Substitutions in a minibinder against an integron-associated effector binding protein

The target is an integron-associated effector binding protein domain-containing protein, or possibly one domain of it.

Target sequence: MTDYPVVHELGRIDVVEREDASALSRDVPGDLVTVQAAWPAFEGEFDSLQGRAMMGLVYDGVYRLSSVRLDRDDDNPLDLDETVIPGGTYLRLRLRGTAPEIYGQIGPAFDELFAHADHDTSRPHIEHYRREGEVDCLVPVRHIVDAR

Starting binder sequence: HMSKEEIIKETQDQILYMMAYLTSAMRQMKKRGNKTAKKIFKALKKVFNSLKETYNELQEILDELQ

Modelled complex:
């Protein structure tokens, strides 16, 4: 059984299992200002954000803005890419706070996660924007390093 | 005494901070979706786009100084 340290300012790291999820996506260059500008444009593609999960998938040099596909998307096709958000085992650090201060914690959260993770480089790490005030930071892992 | 480069970088940091706030605010207005929320959304989008343009202009100046 692997216990991860409690990060005083960032919260606790835990292990989660996720299913593959079909998604609607748009890829942009991974620099900060481009990604910041892309979110409002991406969310504007949808008639409604009701019930939508928003996730940023970080690849080398590319940021994939993603939303899990909903049944209603089949009736009104969007001009977005059809992709899969990879499932499997991830380390998770859940951030809580107010925008925009919470977004400044994402970088440090991933630094902490990578320090504990046997990173599976075949999958992206994920920023899951769950709801106002809550961001899950997820690093894919092949094996959980036993930190005794 | 701040240098020209320091003033530009500090300004860009404030712009990114505001853009992050506006992203959240625009998302909230989109979720509400009523007539007033749509008006607010449009106004916030104008500010957001202006900040993005200014950020890029400052970056060009910064690149020339370096």
């Amino acid at each position: 059984m692997t216990d991860y340290p409690v990060v005083h300012e960032l919260g606790r790291i835990d292990v989660v299992e996720r299913e593959d999820a079909s998604a609607l996506s748009r890829d942009v260059p991974g620099d900060l200002v481009t990604v910041q500008a892309a979110w409002p444009a991406f969310e504007g593609e949808f008639d409604s954000l009701q019930g939508r999960a928003m996730m940023g998938l970080v690849y080398d040099g590319v940021y994939r803005l993603s939303s899990v596909r909903l049944d209603r998307d089949d009736d009104n096709p969007l001009d977005l890419d059809e992709t899969v958000i990879p499932g499997g085992t991830y380390l998770r650090l859940r951030l809580r706070g107010t925008a925009p201060e919470i977004y400044g914690q994402i970088g440090p959260a991933f630094d902490e996660l990578f320090a504990h993770a046997d990173h599976d480089t075949s999958r992206p790490h994920i920023e899951h924007y769950r709801r106002e005030g809550e961001v899950d930071c997820l690093v894919p892992v092949r094996h959980i390093v036993d930190a005794r | 005494h701040m240098s020209k480069e320091e003033i530009i970088k500090e300004t860009q940091d404030q712009i990114l901070y505001m853009m992050a706030y506006l992203t959240s605010a625009m998302r909230q207005m989109k979720k509400r979706g009523n007539k007033t929320a749509k008006k607010i959304f449009k106004a916030l989008k104008k500010v957001f786009n202006s900040l993005k343009e200014t950020y890029n202009e400052l970056q060009e100046i910064l690149d020339e100084l370096q």

All structures and binding effects described here, however plausible, are computed predictions and have not been measured.

Step 1 makes F48->Q in the binder's second helix, where the phenylalanine rests against the target's A37 and P40. The binder bearing F48->Q is predicted to far outperform the starting design, and it replaces that design as the reference, the best variant so far and the base for the next substitution. Q48 only grazes target Q36, A37 and P40, and binder K52 loses its contact with A37. In the binder's first helix, however, M19 now packs against target Q36, and T23 hydrogen bonds to the side chain and backbone of that residue. The bulky ring may have been keeping the first helix from settling onto the target.

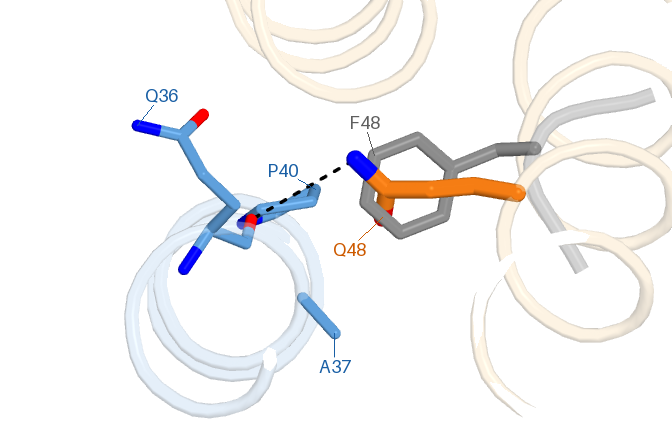
F48->Q beside target Q36, A37 and P40, with the old side chain in gray, the new one in orange and the target's residues in blue. Here and below, any dashes link polar atoms that lie close in one sampled model; only those that persist from model to model count as bonds in the text.

Step 2 makes K30->M in the first helix. The lysine lies against target G44 and L49 and hydrogen bonds to the backbone of F46. With K30->M, affinity for the target is expected to decrease sharply, so the lysine stays. Methionine packs against target E43, G44 and L49, but its side chain cannot donate a hydrogen bond. Packing alone apparently does not make up for the lost bond to F46.

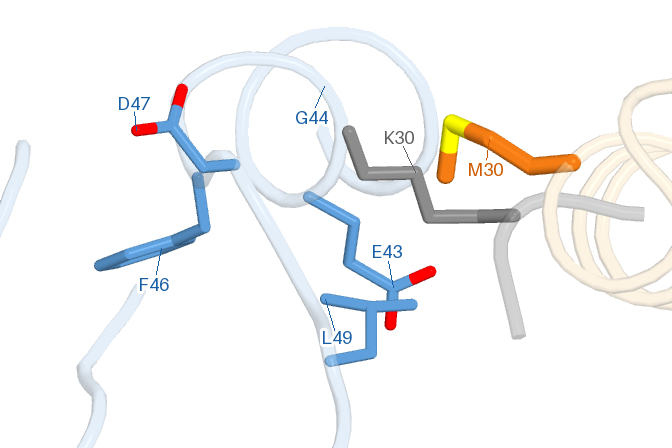
K30->M with target E43, G44, F46, D47 and L49.

Step 3 makes Q28->A, removing a first-helix glutamine that hydrogen bonds to target E132. Introducing Q28->A leaves predicted affinity about where it was, and the reference stands. Alanine has no steady contact with the target. Elsewhere, binder F41 gains packing on target P40 and binder Q48 on target A37, while binder Y21 leaves target P100. Either the bond to E132 is worth little or these shifts offset its loss.

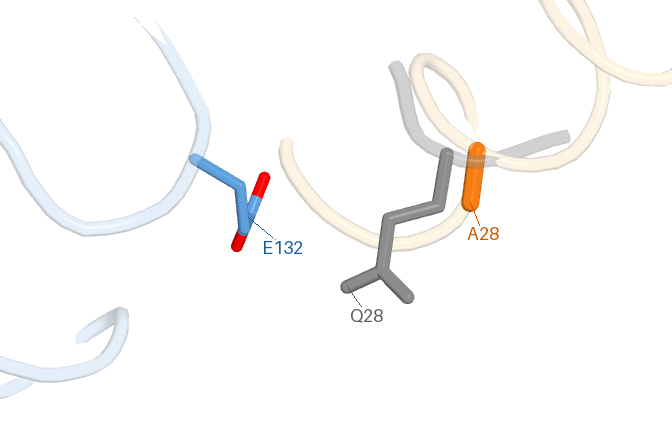
Q28->A with target E132.

Step 4 makes Y17->D in the first helix, where the tyrosine lies on target P100 and hydrogen bonds to E101. Against the reference, the Y17->D variant loses heavily on predicted affinity and is set aside. It cannot be placed on the target with confidence, so its contacts are unknown. A likely cause is that aspartate gives up the ring that covers the proline and brings a negative charge toward E101.

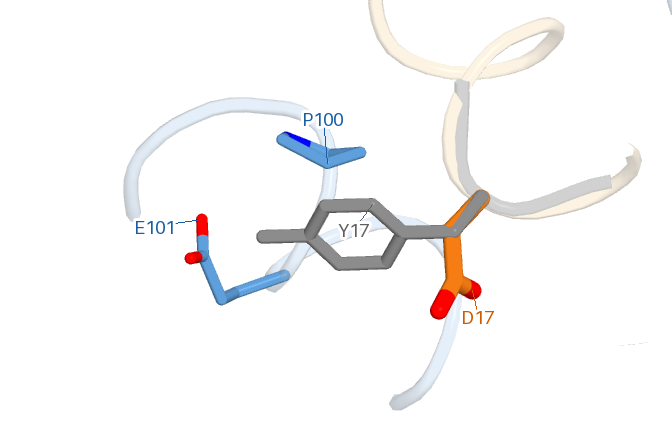
Y17->D laid onto the earlier design's pose, with target P100 and E101.

Step 5 makes R27->L in the first helix. The arginine packs against target E43, forms a salt bridge with it and hydrogen bonds to Y103. The modelled interface for R27->L is likely far worse than that of the reference, which keeps its arginine. No reliable binding arrangement emerges for the variant. Leucine can pair with neither a carboxylate nor a hydroxyl, which suggests that this site depends on polar interactions.

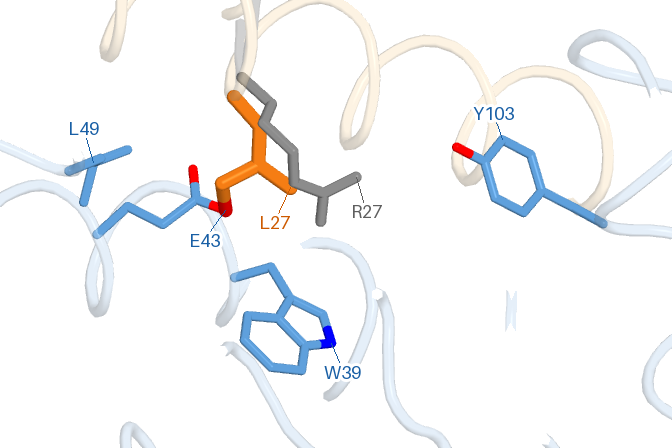
R27->L with target W39, E43, L49 and Y103.

Step 6 makes T23->K in the first helix, where the threonine touches target P40 and hydrogen bonds to the side chain and backbone of Q36. The binder bearing T23->K is predicted to fall far short of the reference and is dropped. Its position on the target is uncertain. Threonine makes its bonds at short range, and a long, charged lysine probably neither reproduces them nor fits the space.

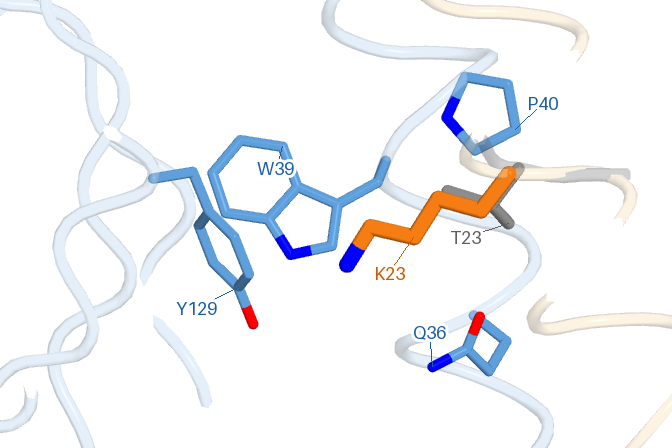
T23->K laid onto the earlier design's pose, with target Q36, W39, P40 and Y129.

Step 7 makes N56->V in the second helix, at an asparagine that just brushes target V33. With N56->V, predicted affinity essentially stays put, and so does the reference. Valine makes no lasting contact with the target, so the position seems too peripheral for a small hydrophobic group to matter.

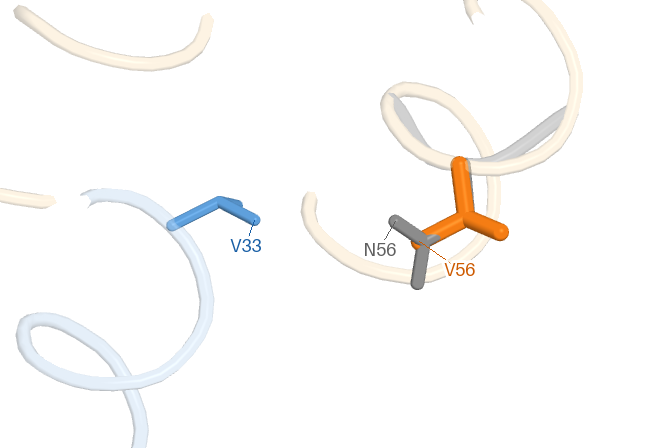
N56->V with target V33.

Step 8 makes K31->Y in the first helix, where the lysine leans on target L49. Introducing K31->Y raises predicted affinity, and this variant, which also carries Q48, becomes the reference. The tyrosine keeps the L49 contact and extends to target Q50, while binder F41 gains packing on target P40. A broad ring plausibly covers the L49 and Q50 loop better than a flexible lysine does.

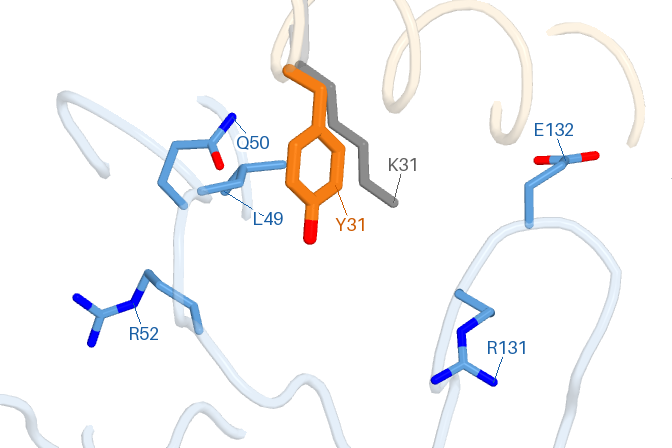
K31->Y with target L49, Q50, R52, R131 and E132.

Step 9 makes T54->I at a second-helix threonine that has no stable contact with the target. Against the reference, the T54->I variant roughly ties on predicted affinity and is not carried forward. Isoleucine does not engage the target either, which probably explains why the change in polarity matters so little.

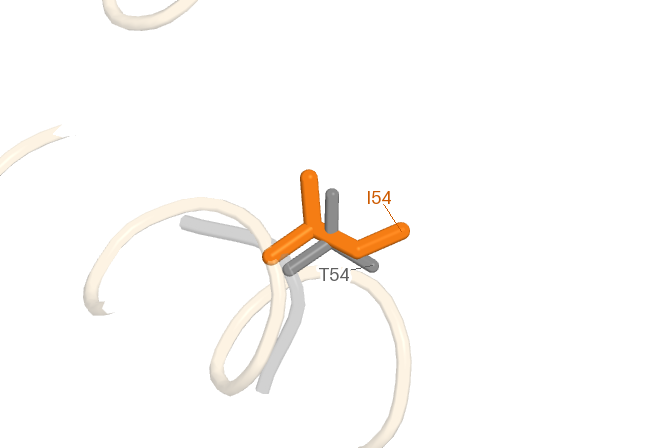
T54->I, with no target residue close enough to be drawn.

Step 10 makes R27->A, at the arginine that lies against target E43 and forms a salt bridge with it. The computed interface for R27->A is likely much poorer than that of the reference, and the substitution is rejected. The variant has no dependable placement on the target. As with leucine, losing the charge pair is the likely cause, and alanine also removes most of the packing surface.

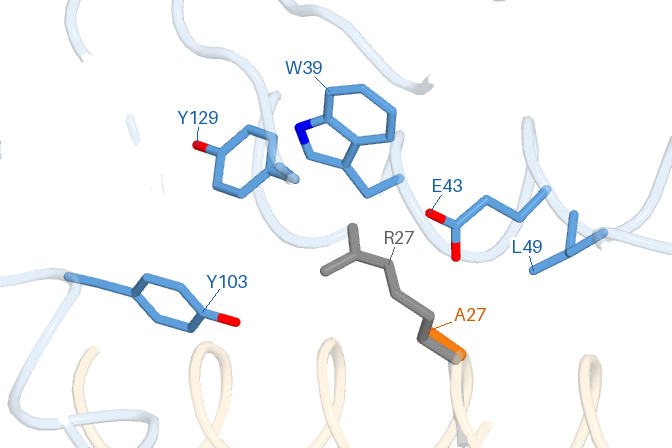
R27->A laid onto the earlier design's pose, with target W39, E43, L49, Y103 and Y129.

Step 11 makes K45->M in the second helix, where the lysine scarcely reaches target A41. The binder bearing K45->M is predicted to outperform the reference and takes its place, adding M45 to Q48 and Y31. Methionine packs against both P40 and A41 of the target. Binder Q48 also gains a hydrogen bond to the backbone of target Q36, while binder S24 loses its bond to target E132. An uncharged, flexible side chain probably suits the nonpolar proline and alanine better than lysine does.

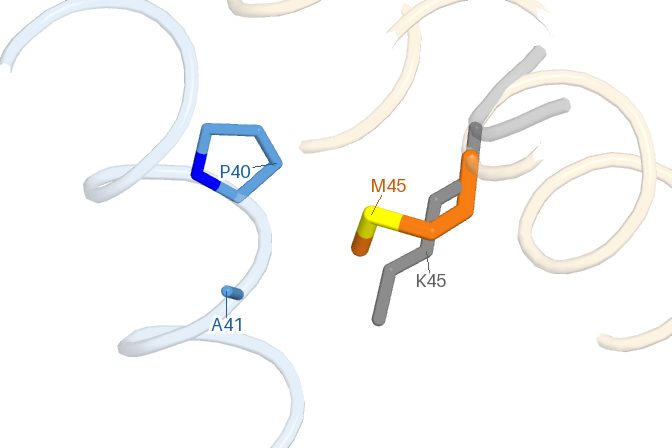
K45->M with target P40 and A41.

Step 12 makes M26->V in the first helix, where the methionine sits against target P40. With M26->V, affinity is expected to drop steeply, and the methionine is retained. Valine still touches P40, but binder T23 no longer does. The shorter, beta-branched residue may disturb the fit around the proline, and it is also less favorable in a helix.

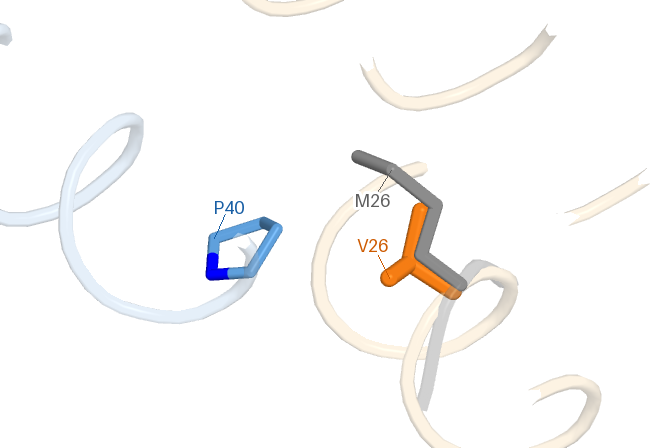
M26->V with target P40.

Step 13 makes A20->S in the first helix, at an alanine in marginal contact with target Q36, P100 and Y103. Introducing A20->S keeps predicted affinity about level, so the reference is unchanged. Serine adds a hydrogen bond to Q36, which may do no more than repay the cost of taking its hydroxyl out of water.

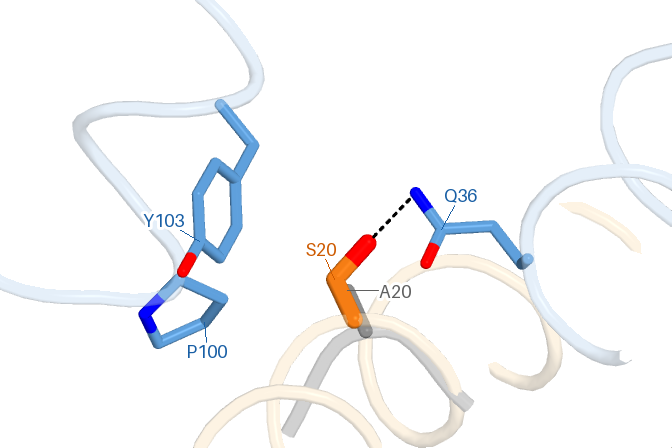
A20->S with target Q36, P100 and Y103.

Step 14 makes K30->W, at the lysine that hydrogen bonds to the backbone of target F46 and rests on L49. Against the reference, the K30->W variant about ties on predicted affinity and is not adopted. Tryptophan hydrogen bonds to the backbone of target E43 and F46 and packs against G44 and L49. Binder S24 also gains packing on target Y103, and binder Y31 a hydrogen bond to target Q50, without evident net benefit. Set beside methionine, this suggests that position 30 needs a hydrogen bond donor more than a positive charge.

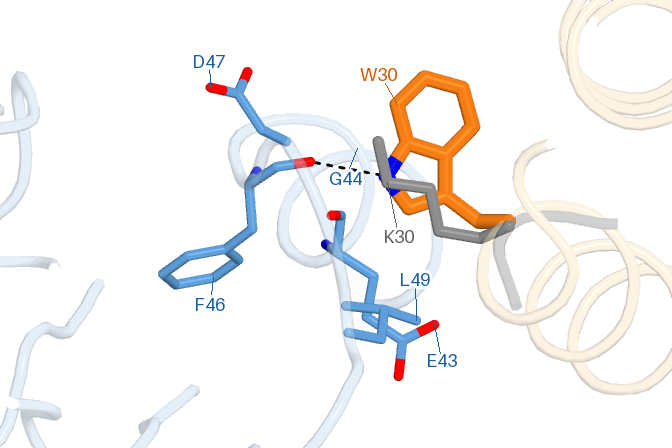
K30->W with target E43, G44, F46, D47 and L49.

Step 15 makes M45->I, at the second-helix methionine that spans target P40 and A41. The modelled interface for M45->I is likely worse than that of the reference, so M45 remains. Isoleucine holds on to P40 but loses A41. Hydrophobic character alone seems insufficient, and the reach of the unbranched methionine probably matters too.

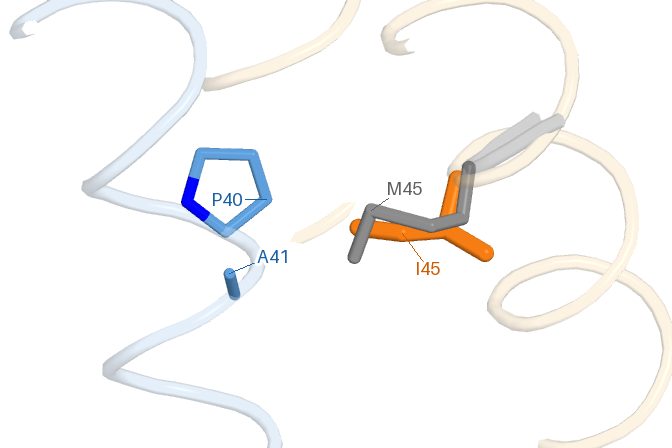
M45->I with target P40 and A41.

Step 16 makes M19->S in the first helix, where the methionine lies across target V33, Q36 and A37. The binder bearing M19->S is predicted to perform much like the reference and does not replace it. Serine packs only against Q36 but also hydrogen bonds to it, as the backbone of binder L16 now does. These polar contacts may compensate for the lost nonpolar ones.

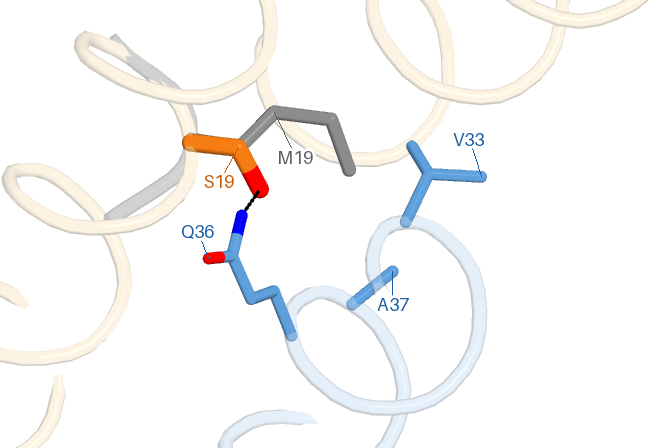
M19->S with target V33, Q36 and A37.

Step 17 makes R27->D, reversing the charge of the residue that pairs with target E43. With R27->D, affinity is expected to decrease greatly, and the arginine stays. Aspartate puts a negative charge close to E43. Binder T23 loses its bond to the backbone of target Q36, although binder A20 gains packing on target P100. Repulsion probably adds to the harm, but the leucine and alanine results suggest that losing the arginine is enough.

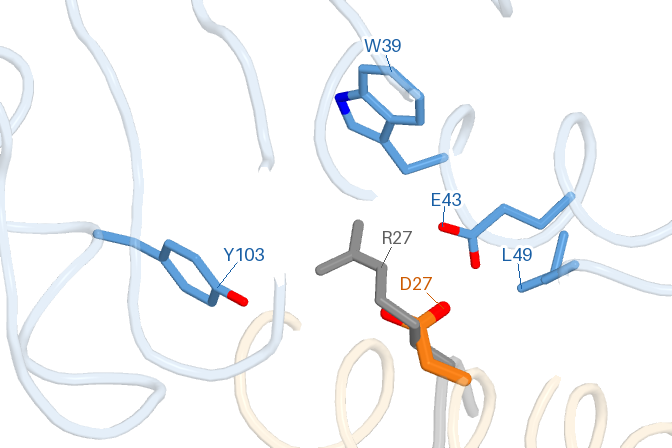
R27->D with target W39, E43, L49 and Y103.

Step 18 makes N56->L, at the second-helix asparagine that skims target V33. The computed interface for N56->L is likely about equal to that of the reference, which is kept. Leucine also makes only glancing contact with V33. Together with the valine result, this suggests that there is little hydrophobic packing to gain here.

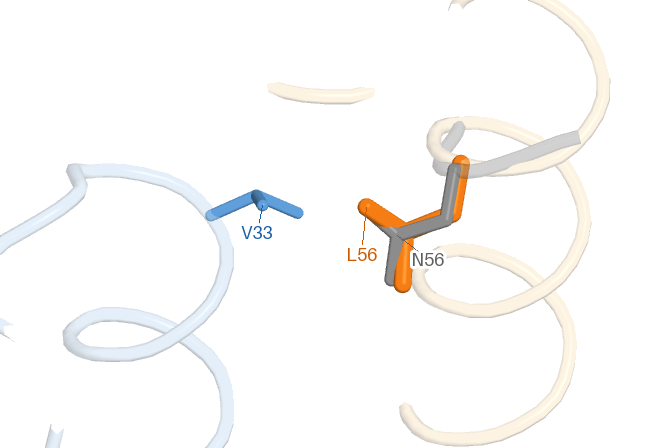
N56->L with target V33.

The best design of the series carries F48->Q, K31->Y and K45->M. It is predicted to bind far better than the starting design, and its interface is modelled with confidence.

Final binder sequence: HMSKEEIIKETQDQILYMMAYLTSAMRQMKYRGNKTAKKIFKALMKVQNSLKETYNELQEILDELQ

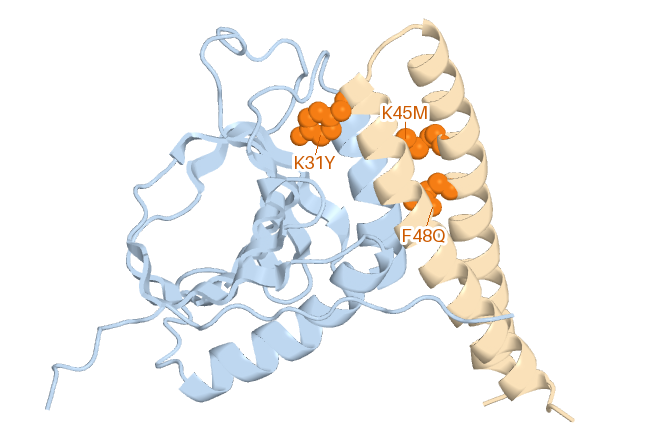
The whole final complex, with the target in pale blue, the binder in pale orange and the side chains that differ from the start as orange spheres.

The predictions favor a binder whose first helix carries most of the interface. They favor arginine at 27 to pair with target E43, tyrosine at 17 against target P100 and E101, a compact threonine at 23 to bond to the backbone of target Q36, and methionine at 26 on target P40. Position 30 appears to need a donor that reaches the backbone of target F46, with lysine and tryptophan serving about equally, and position 31 does better with tyrosine over target L49 and Q50. On the second helix, they favor methionine at 45 across target P40 and A41, and glutamine at 48 beside target Q36 and A37. Binder positions 19, 20, 28, 54 and 56 tolerate the substitutions tried without a clear predicted gain.

On the binder, the predictions argue against nonpolar or acidic residues at 27, aspartate at 17, lysine at 23, a side chain that cannot donate a hydrogen bond at 30, shorter beta-branched residues at 26 and 45, and a bulky phenylalanine at 48.